Scientist: The target is a putative restriction endonuclease domain-containing protein from Myxococcota: MRKAAVYAAAGIPEYWIVNLHDDVVEVSRAPQREARAYTETRVARRGERLELVALPGTSAAVDDLLPED

The starting binder is a nanobody: QVQLQESGGGLVQAGGSLRLSCAASEHTVIFILMGWFRQAPGKEREFVAAISLSGRFKYYADSVKGRFTISRDNAKRTQYLQMSSLKPEDTAVYYCAAGTFILYMDDEDGWDYWGQGTQVTVSS

Predicted starting complex, target first:
């Protein structure tokens, strides 16, 4: 069972994967408990910022979540 | 299997400083987040600080912001918590944590690996 399915089934609002191979952050949102899946996914790239769902006004630059190079 | 080991705990006078270290065993797992939680007697475990893989994103609980600094050295698979201006209410067992994804950073359920804890005692 993938962790995303566990978190979506629990109704956790947001789930992020830092993809080091593609140098991006994959963001999953809008969980559906019965489907055990997130219905919104998007890719955030260097130069973008992501707002934290639980902490309004708090954001992270994708560049700061990824290693240099 | 991944093991996290804290060190640097101890007894310190109020207003003093202490540096905690957490080293991970040699391993192929990449820790996207490393961080610290603490638990005082009779209280629930609470979030203290988190740091991203690059070290450039850091997040602190309001109760320690401005007094604690988190850092990491990926070559040594080690993270550090520099604690300054310590208060008696900082007395707790401090736990090192690490995760392979980002969820709710201040929620213990979002962390995959845990150390055994190190005691920090701040005397007045």

Where do they meet?

Colleague: Numbering each chain sequentially, the binder's CDR1 touches target Val18 and Leu20. CDR2 lies against target Leu65 and the acidic Asp64 and Glu68, while CDR3 covers target Lys3, Tyr7, Ile12, Tyr15 and Trp16. These complexes are modelled and every binding outcome is a prediction, with nothing measured.

Scientist: If the binder carried Ser52 to Arg and Phe101 to Met, would binding get stronger?

Colleague: No, it is predicted to weaken. Binder Ser52 hydrogen-bonds to the target's Asp64 backbone, and binder Phe101 rests on target Lys3, Tyr7 and Tyr15. Arginine may crowd the first spot, but the mutant's placement is uncertain.

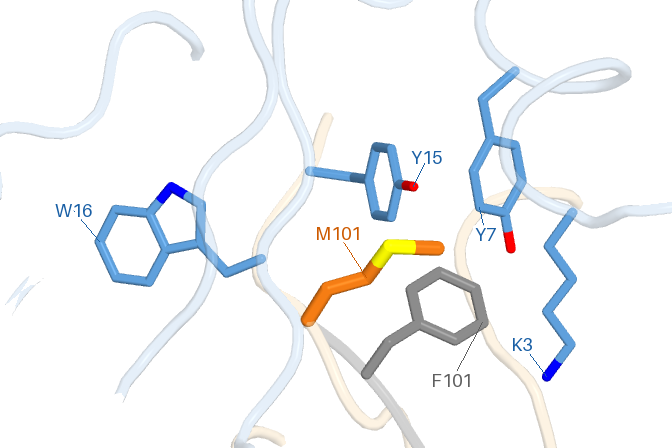
Phe101 to Met, with the old side chain gray, the new one orange, and target Lys3, Tyr7 and Tyr15 blue. Throughout, dashed lines are the polar contacts of just the one model drawn; some don't hold up in repeat predictions, and the text doesn't count them.

Scientist: Does Ser54 to His with Ile102 to Ser retain less affinity than the incumbent, our best design so far?

Colleague: Yes, predicted affinity falls. Binder Ser54 bonds to the target's Asp64 backbone, while binder Ile102 pairs backbones with target Trp16 and packs against it and Leu65. Serine could thin that packing, though the new contacts are unclear.

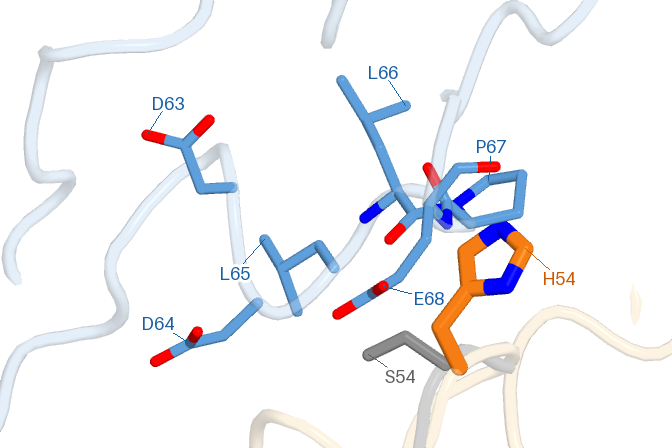
Ser54 to His, overlaid on the earlier pose, near target Asp64 and Pro67.

Scientist: Should I expect Phe57 to Met with Leu103 to Phe to leave binding intact?

Colleague: Expect a change for the worse. Binder Phe57 covers target Ala60, Asp64 and Leu65; binder Leu103 meets target Tyr7, Ile12 and Tyr15. Both stay hydrophobic, so shape may matter, but no reliable structure confirms it.

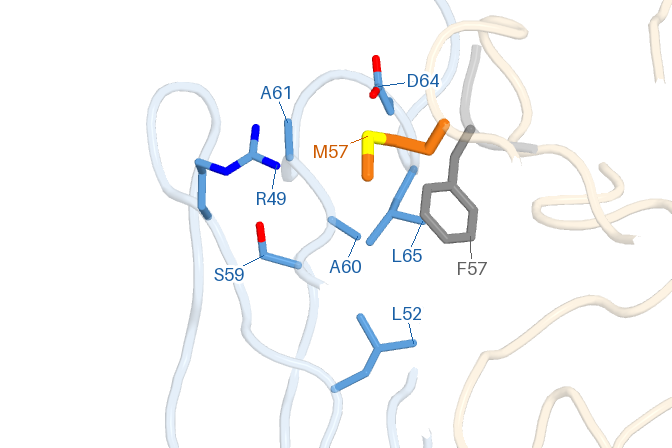
Phe57 to Met beside target Ala60, Asp64 and Leu65.

Scientist: Do Phe57 to Leu and Tyr104 to Asn make the association less stable?

Colleague: Yes, as modelled. The binder gives up one ring against target Leu65 and another against target Ile12, Pro13 and Ala54. It plausibly buries less surface, although the replacements cannot be placed with confidence.

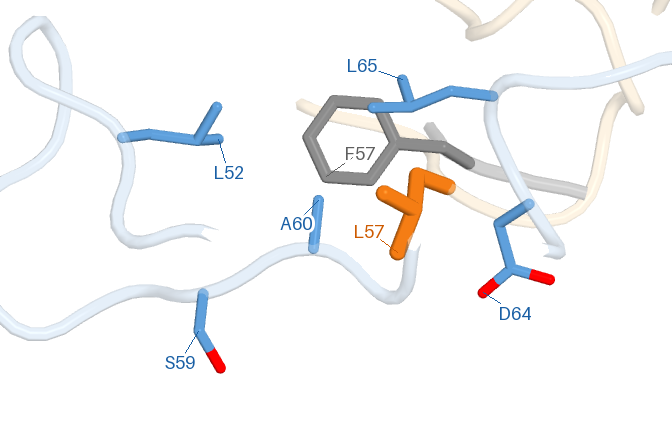
Phe57 to Leu near target Ala60 and Leu65.

Scientist: Does Ile102 to Ser with Tyr104 to Phe favour binding or disfavour it?

Colleague: Disfavours it, by prediction, with no dependable geometry. Both mutants carrying binder Ser102 lose, hinting that target Trp16 and Leu65 prefer a hydrophobic partner, though neither tests serine alone.

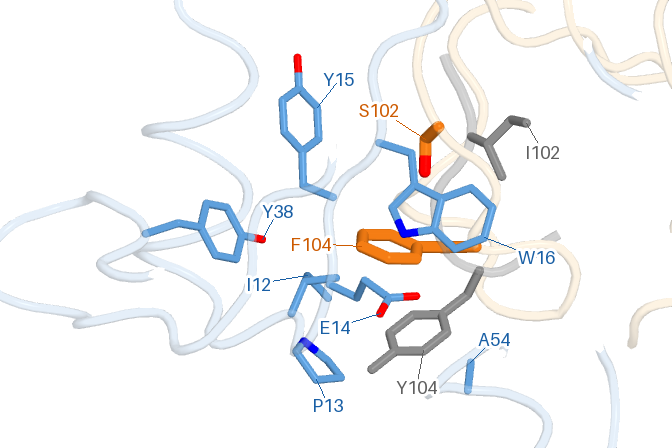
Ile102 to Ser and Tyr104 to Phe with target Ile12, Pro13 and Trp16.

Scientist: Would Phe101 to Glu with Leu103 to His strengthen binding?

Colleague: No, predicted binding stays about the same. That is surprising, since polar groups replace hydrophobic ones against target Tyr7 and Tyr15. Glutamate might pair with target Lys3, but the model is too uncertain to explain the tie.

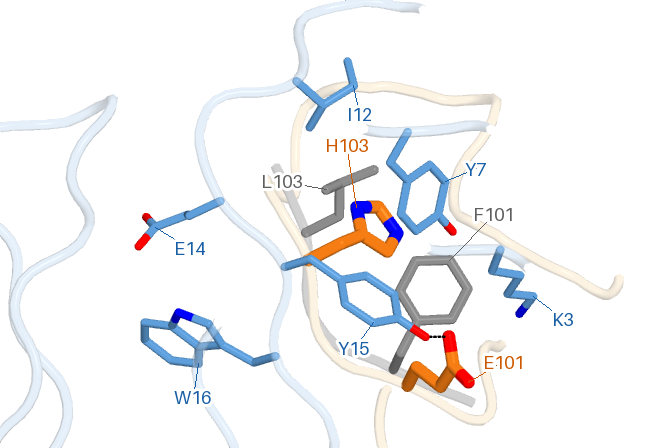
Phe101 to Glu and Leu103 to His among target Lys3, Tyr7 and Tyr15.

Scientist: Does Arg56 to Leu with Phe57 to Leu retain less affinity?

Colleague: Yes, the computed affinity is lower. Binder Arg56 forms salt bridges with target Asp64 and Glu68 and bonds to the target backbone at Asp63 and Leu66. The new arrangement is unresolved, but a leucine side chain can do neither.

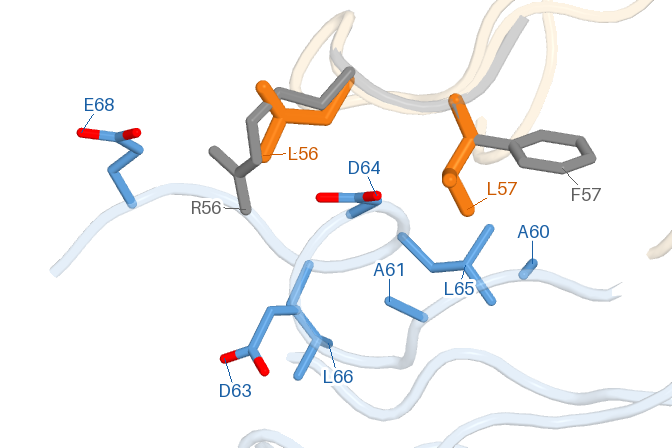
Arg56 to Leu and Phe57 to Leu, overlaid on the earlier pose, by target Asp64, Leu65 and Glu68.

Scientist: Would Arg56 to Glu with Leu103 to Ile change binding?

Colleague: Yes, for the worse, the prediction says. Binder Arg56 sits near the like-charged target Arg46, but reversing its charge probably sets it against target Asp64 and Glu68 instead. No trustworthy pose is available to check that.

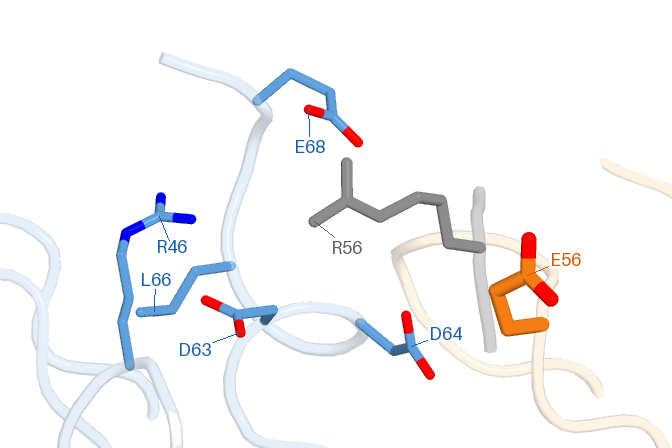
Arg56 to Glu amid target Arg46, Asp64 and Glu68.

Scientist: Do Phe101 to Ser and Gly110 to Arg destabilize the association?

Colleague: No, modelled stability is about the same, so the incumbent stays. Binder Ser101 only grazes target Tyr7, but position 110, previously without steady contact, now packs there. Binder Thr100 gains a hydrogen bond to target Lys3, and binder Leu103 reaches target Glu14 and Trp16. Losing the backbone bond to target Trp16 and packing on target Leu20 and Pro67 may offset those gains.

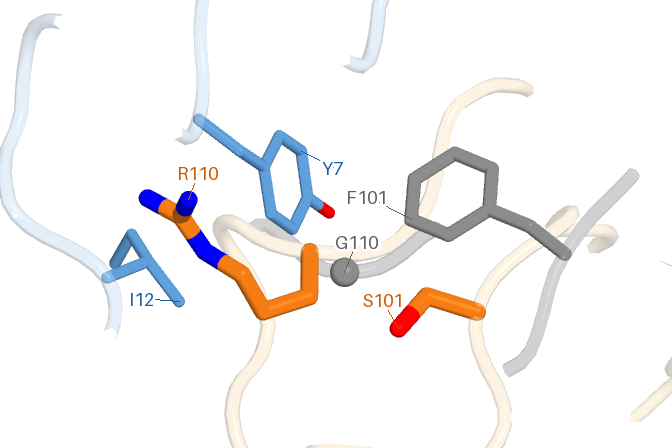
Phe101 to Ser and Gly110 to Arg near target Tyr7 and Ile12, with the old binder overlaid on the new pose.

Scientist: Does Phe57 to Tyr with Phe101 to Trp favour binding?

Colleague: It disfavours predicted binding. Both side chains remain aromatic but grow, perhaps beyond the room beside target Ala60 or Tyr15. Where they settle is unclear.

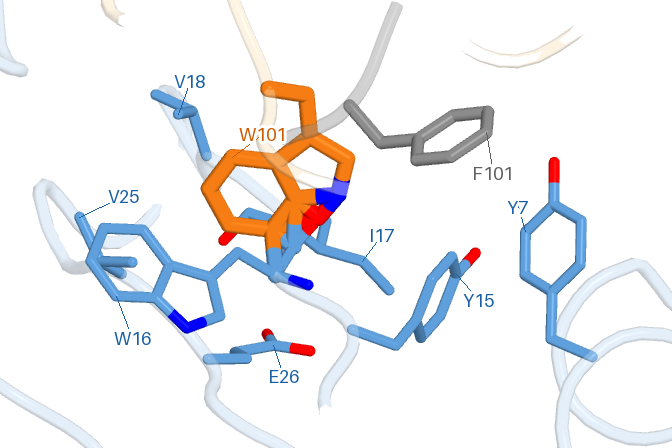
Phe101 to Trp with target Tyr7, Tyr15 and Trp16.

Scientist: If Phe57 to Tyr came with Phe101 to Met, would binding get stronger?

Colleague: No, it is expected to weaken. Tyrosine's hydroxyl may suit the patch around target Leu65 poorly, but without a credible pose or a single substitution, I cannot assign blame.

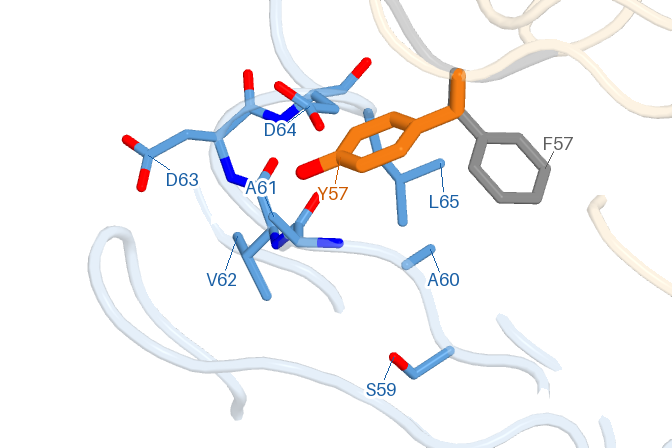
Phe57 to Tyr, overlaid on the earlier pose, beside target Ala60, Asp64 and Leu65.

Scientist: Does Ser52 to Leu with Arg56 to Met hold less affinity?

Colleague: Yes, by prediction. Both original side chains offer polar groups around target Asp64, and both replacements are nonpolar. That could cost hydrogen bonds and salt bridges, though the new contacts remain undetermined.

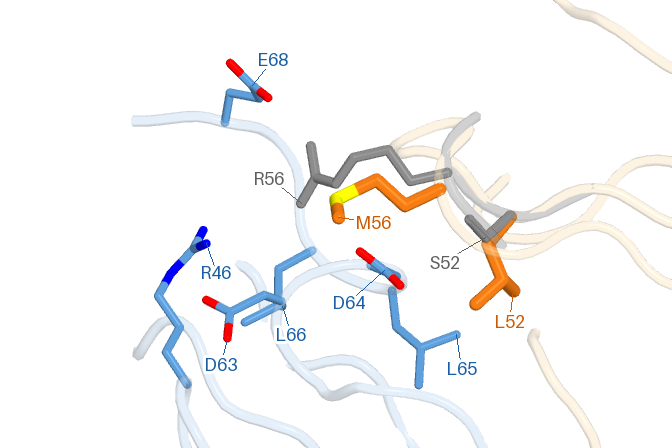
Ser52 to Leu and Arg56 to Met, overlaid on the earlier pose, near target Asp64 and Glu68.

Scientist: Should Ser54 to Gly with Phe57 to Tyr leave binding intact?

Colleague: No, computed binding worsens. Glycine has no hydroxyl to offer the target's Asp64 backbone and may loosen the loop. But binder Tyr57 also appears in other losing mutants, and the geometry here is doubtful.

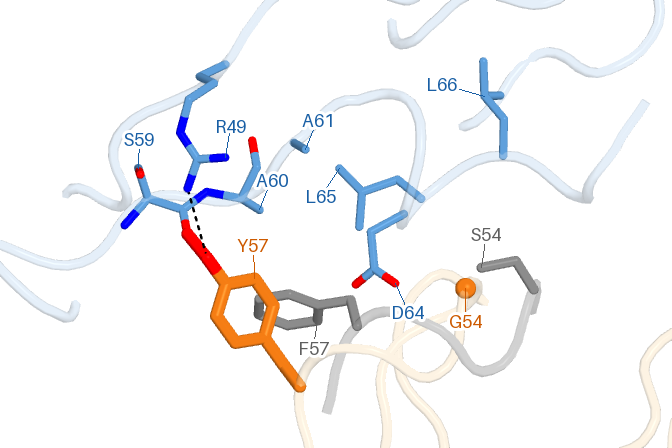
Ser54 to Gly and Phe57 to Tyr by target Ala60, Asp64 and Leu65.

Scientist: Do Ile32 to Val and Leu103 to Ser make the association less stable?

Colleague: No, it becomes more stable in the model, and this mutant is the new incumbent. Binder Val32 still touches target Val18. Binder Ser103 keeps target Tyr7 but trades packing on target Ile12 and Tyr15 for a hydrogen bond to the target's Glu14 backbone. Binder Phe57 also reaches target Thr58, and binder Asp109's backbone bonds to target Tyr7. A small hydroxyl may suit this strand, though valine could share the credit.

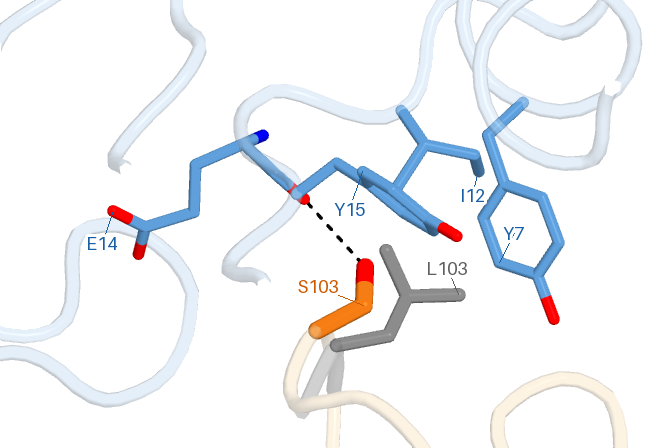
Leu103 to Ser with target Tyr7 and Glu14.

Scientist: On that background, does Arg56 to Lys with Glu108 to Pro favour binding?

Colleague: It is predicted to disfavour it, and the pose is unreliable. Lysine keeps the charge facing target Asp64 and Glu68. Binder Glu108 has no lasting target contact, but proline might distort CDR3.

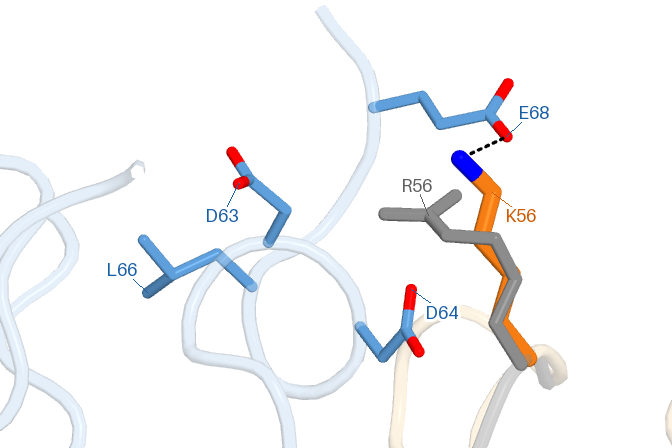
Arg56 to Lys near target Asp64 and Glu68.

Scientist: If the binder carried Arg56 to Lys and Tyr104 to Leu, would binding get stronger?

Colleague: Yes, far stronger by prediction, and both carry forward. Binder Lys56 packs against target Asp64 and Glu68, bridging only to Glu68. It loses the bond to target Asp63 but is no longer close to target Arg46. Binder Leu104 touches target Ile12 and Pro13, where the incumbent's tyrosine meets only Ile12. These modest shifts do not fully explain so large a gain, and since lysine loses alongside proline, the partner substitution seems to matter.

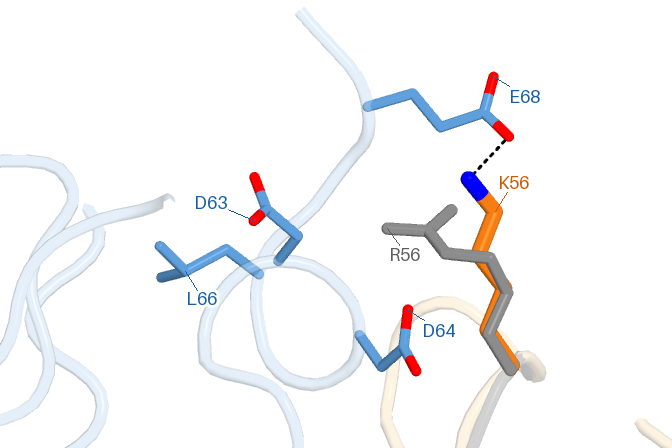
Arg56 to Lys beside target Asp63, Asp64 and Glu68.

Scientist: Does Ser54 to Thr with Asp109 to Arg retain less affinity than that incumbent?

Colleague: No, it is predicted to hold more, so both stay. Binder Thr54 keeps the bond to the target's Asp64 backbone and adds packing on target Asp64, Leu66 and Pro67, plausibly through its methyl group. Binder Arg109 preserves the backbone bond to target Tyr7, and its charge may suit this acidic target. The gain comes despite binder Ser52 and Phe57 leaving target Leu65, and binder Lys56 losing its packing on target Glu68.

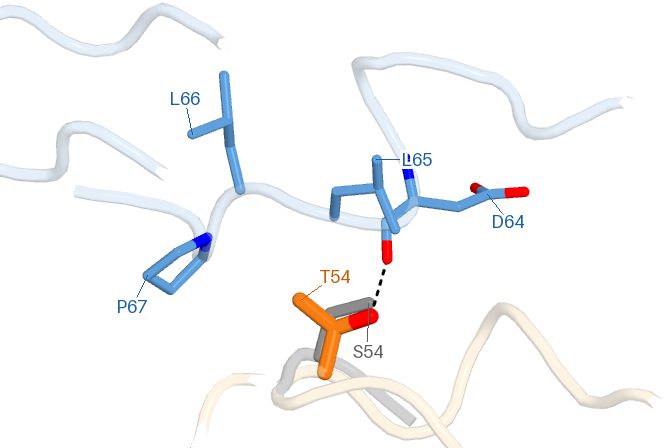
Ser54 to Thr with target Asp64, Leu66 and Pro67.

Scientist: Should I expect Phe57 to Leu with Phe101 to Thr to change binding?

Colleague: Expect it to get far worse. Binder Leu57 trades target Thr58 for Asp64 and Leu65, while binder Thr101 hydrogen-bonds to target Lys3 and Tyr7 but stops packing on Tyr7. Binder Ser52 and Ser103 lose their bonds to the target backbone, and binder Ile102 leaves target Leu65, suggesting a wider disturbance.

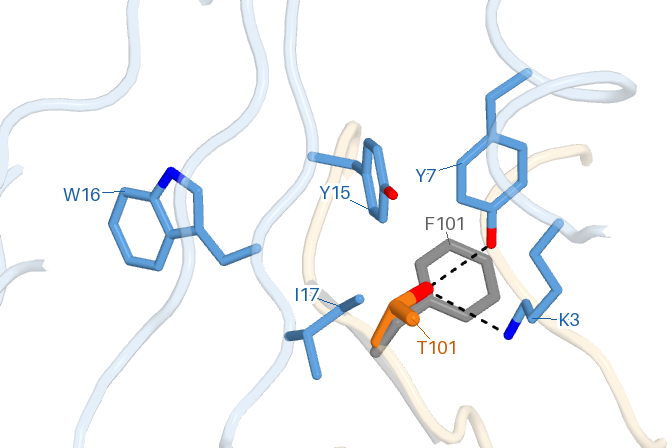
Phe101 to Thr among target Lys3, Tyr7 and Tyr15.

Scientist: Which design comes out best?

Colleague: The binder with Val32, Thr54, Lys56, Ser103, Leu104 and Arg109: QVQLQESGGGLVQAGGSLRLSCAASEHTVIFVLMGWFRQAPGKEREFVAAISLTGKFKYYADSVKGRFTISRDNAKRTQYLQMSSLKPEDTAVYYCAAGTFISLMDDERGWDYWGQGTQVTVSS

Its predicted binding is far better than the starting design's, with moderate confidence in the interface.

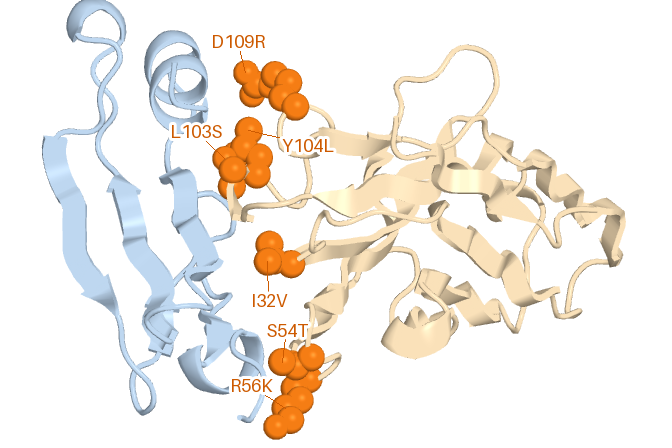
The final complex, target pale blue and binder pale orange, with changed side chains as orange spheres.

Scientist: So what does this target want from a binder?

Colleague: Substitutions come in pairs, so individual preferences are inferences. In CDR2, the predictions favour small hydroxyl side chains at 52 and 54 for the target's Asp64 backbone, a positive charge at 56 for target Glu68, and phenylalanine at 57 over target Thr58 and Ala60.

In CDR3, they favour isoleucine at 102 against target Trp16 and Leu65, serine at 103 for the target's Glu14 backbone, and leucine at 104 on target Ile12 and Pro13. Binder Asp112 bridges to target Lys3. Binder Phe101 covers target Tyr7 and Tyr15, although mutants with glutamate or serine there hold level.

They argue against bulk at binder position 52, a neutral or acidic 56, any tested replacement of Phe57, serine at 102 and proline at 108.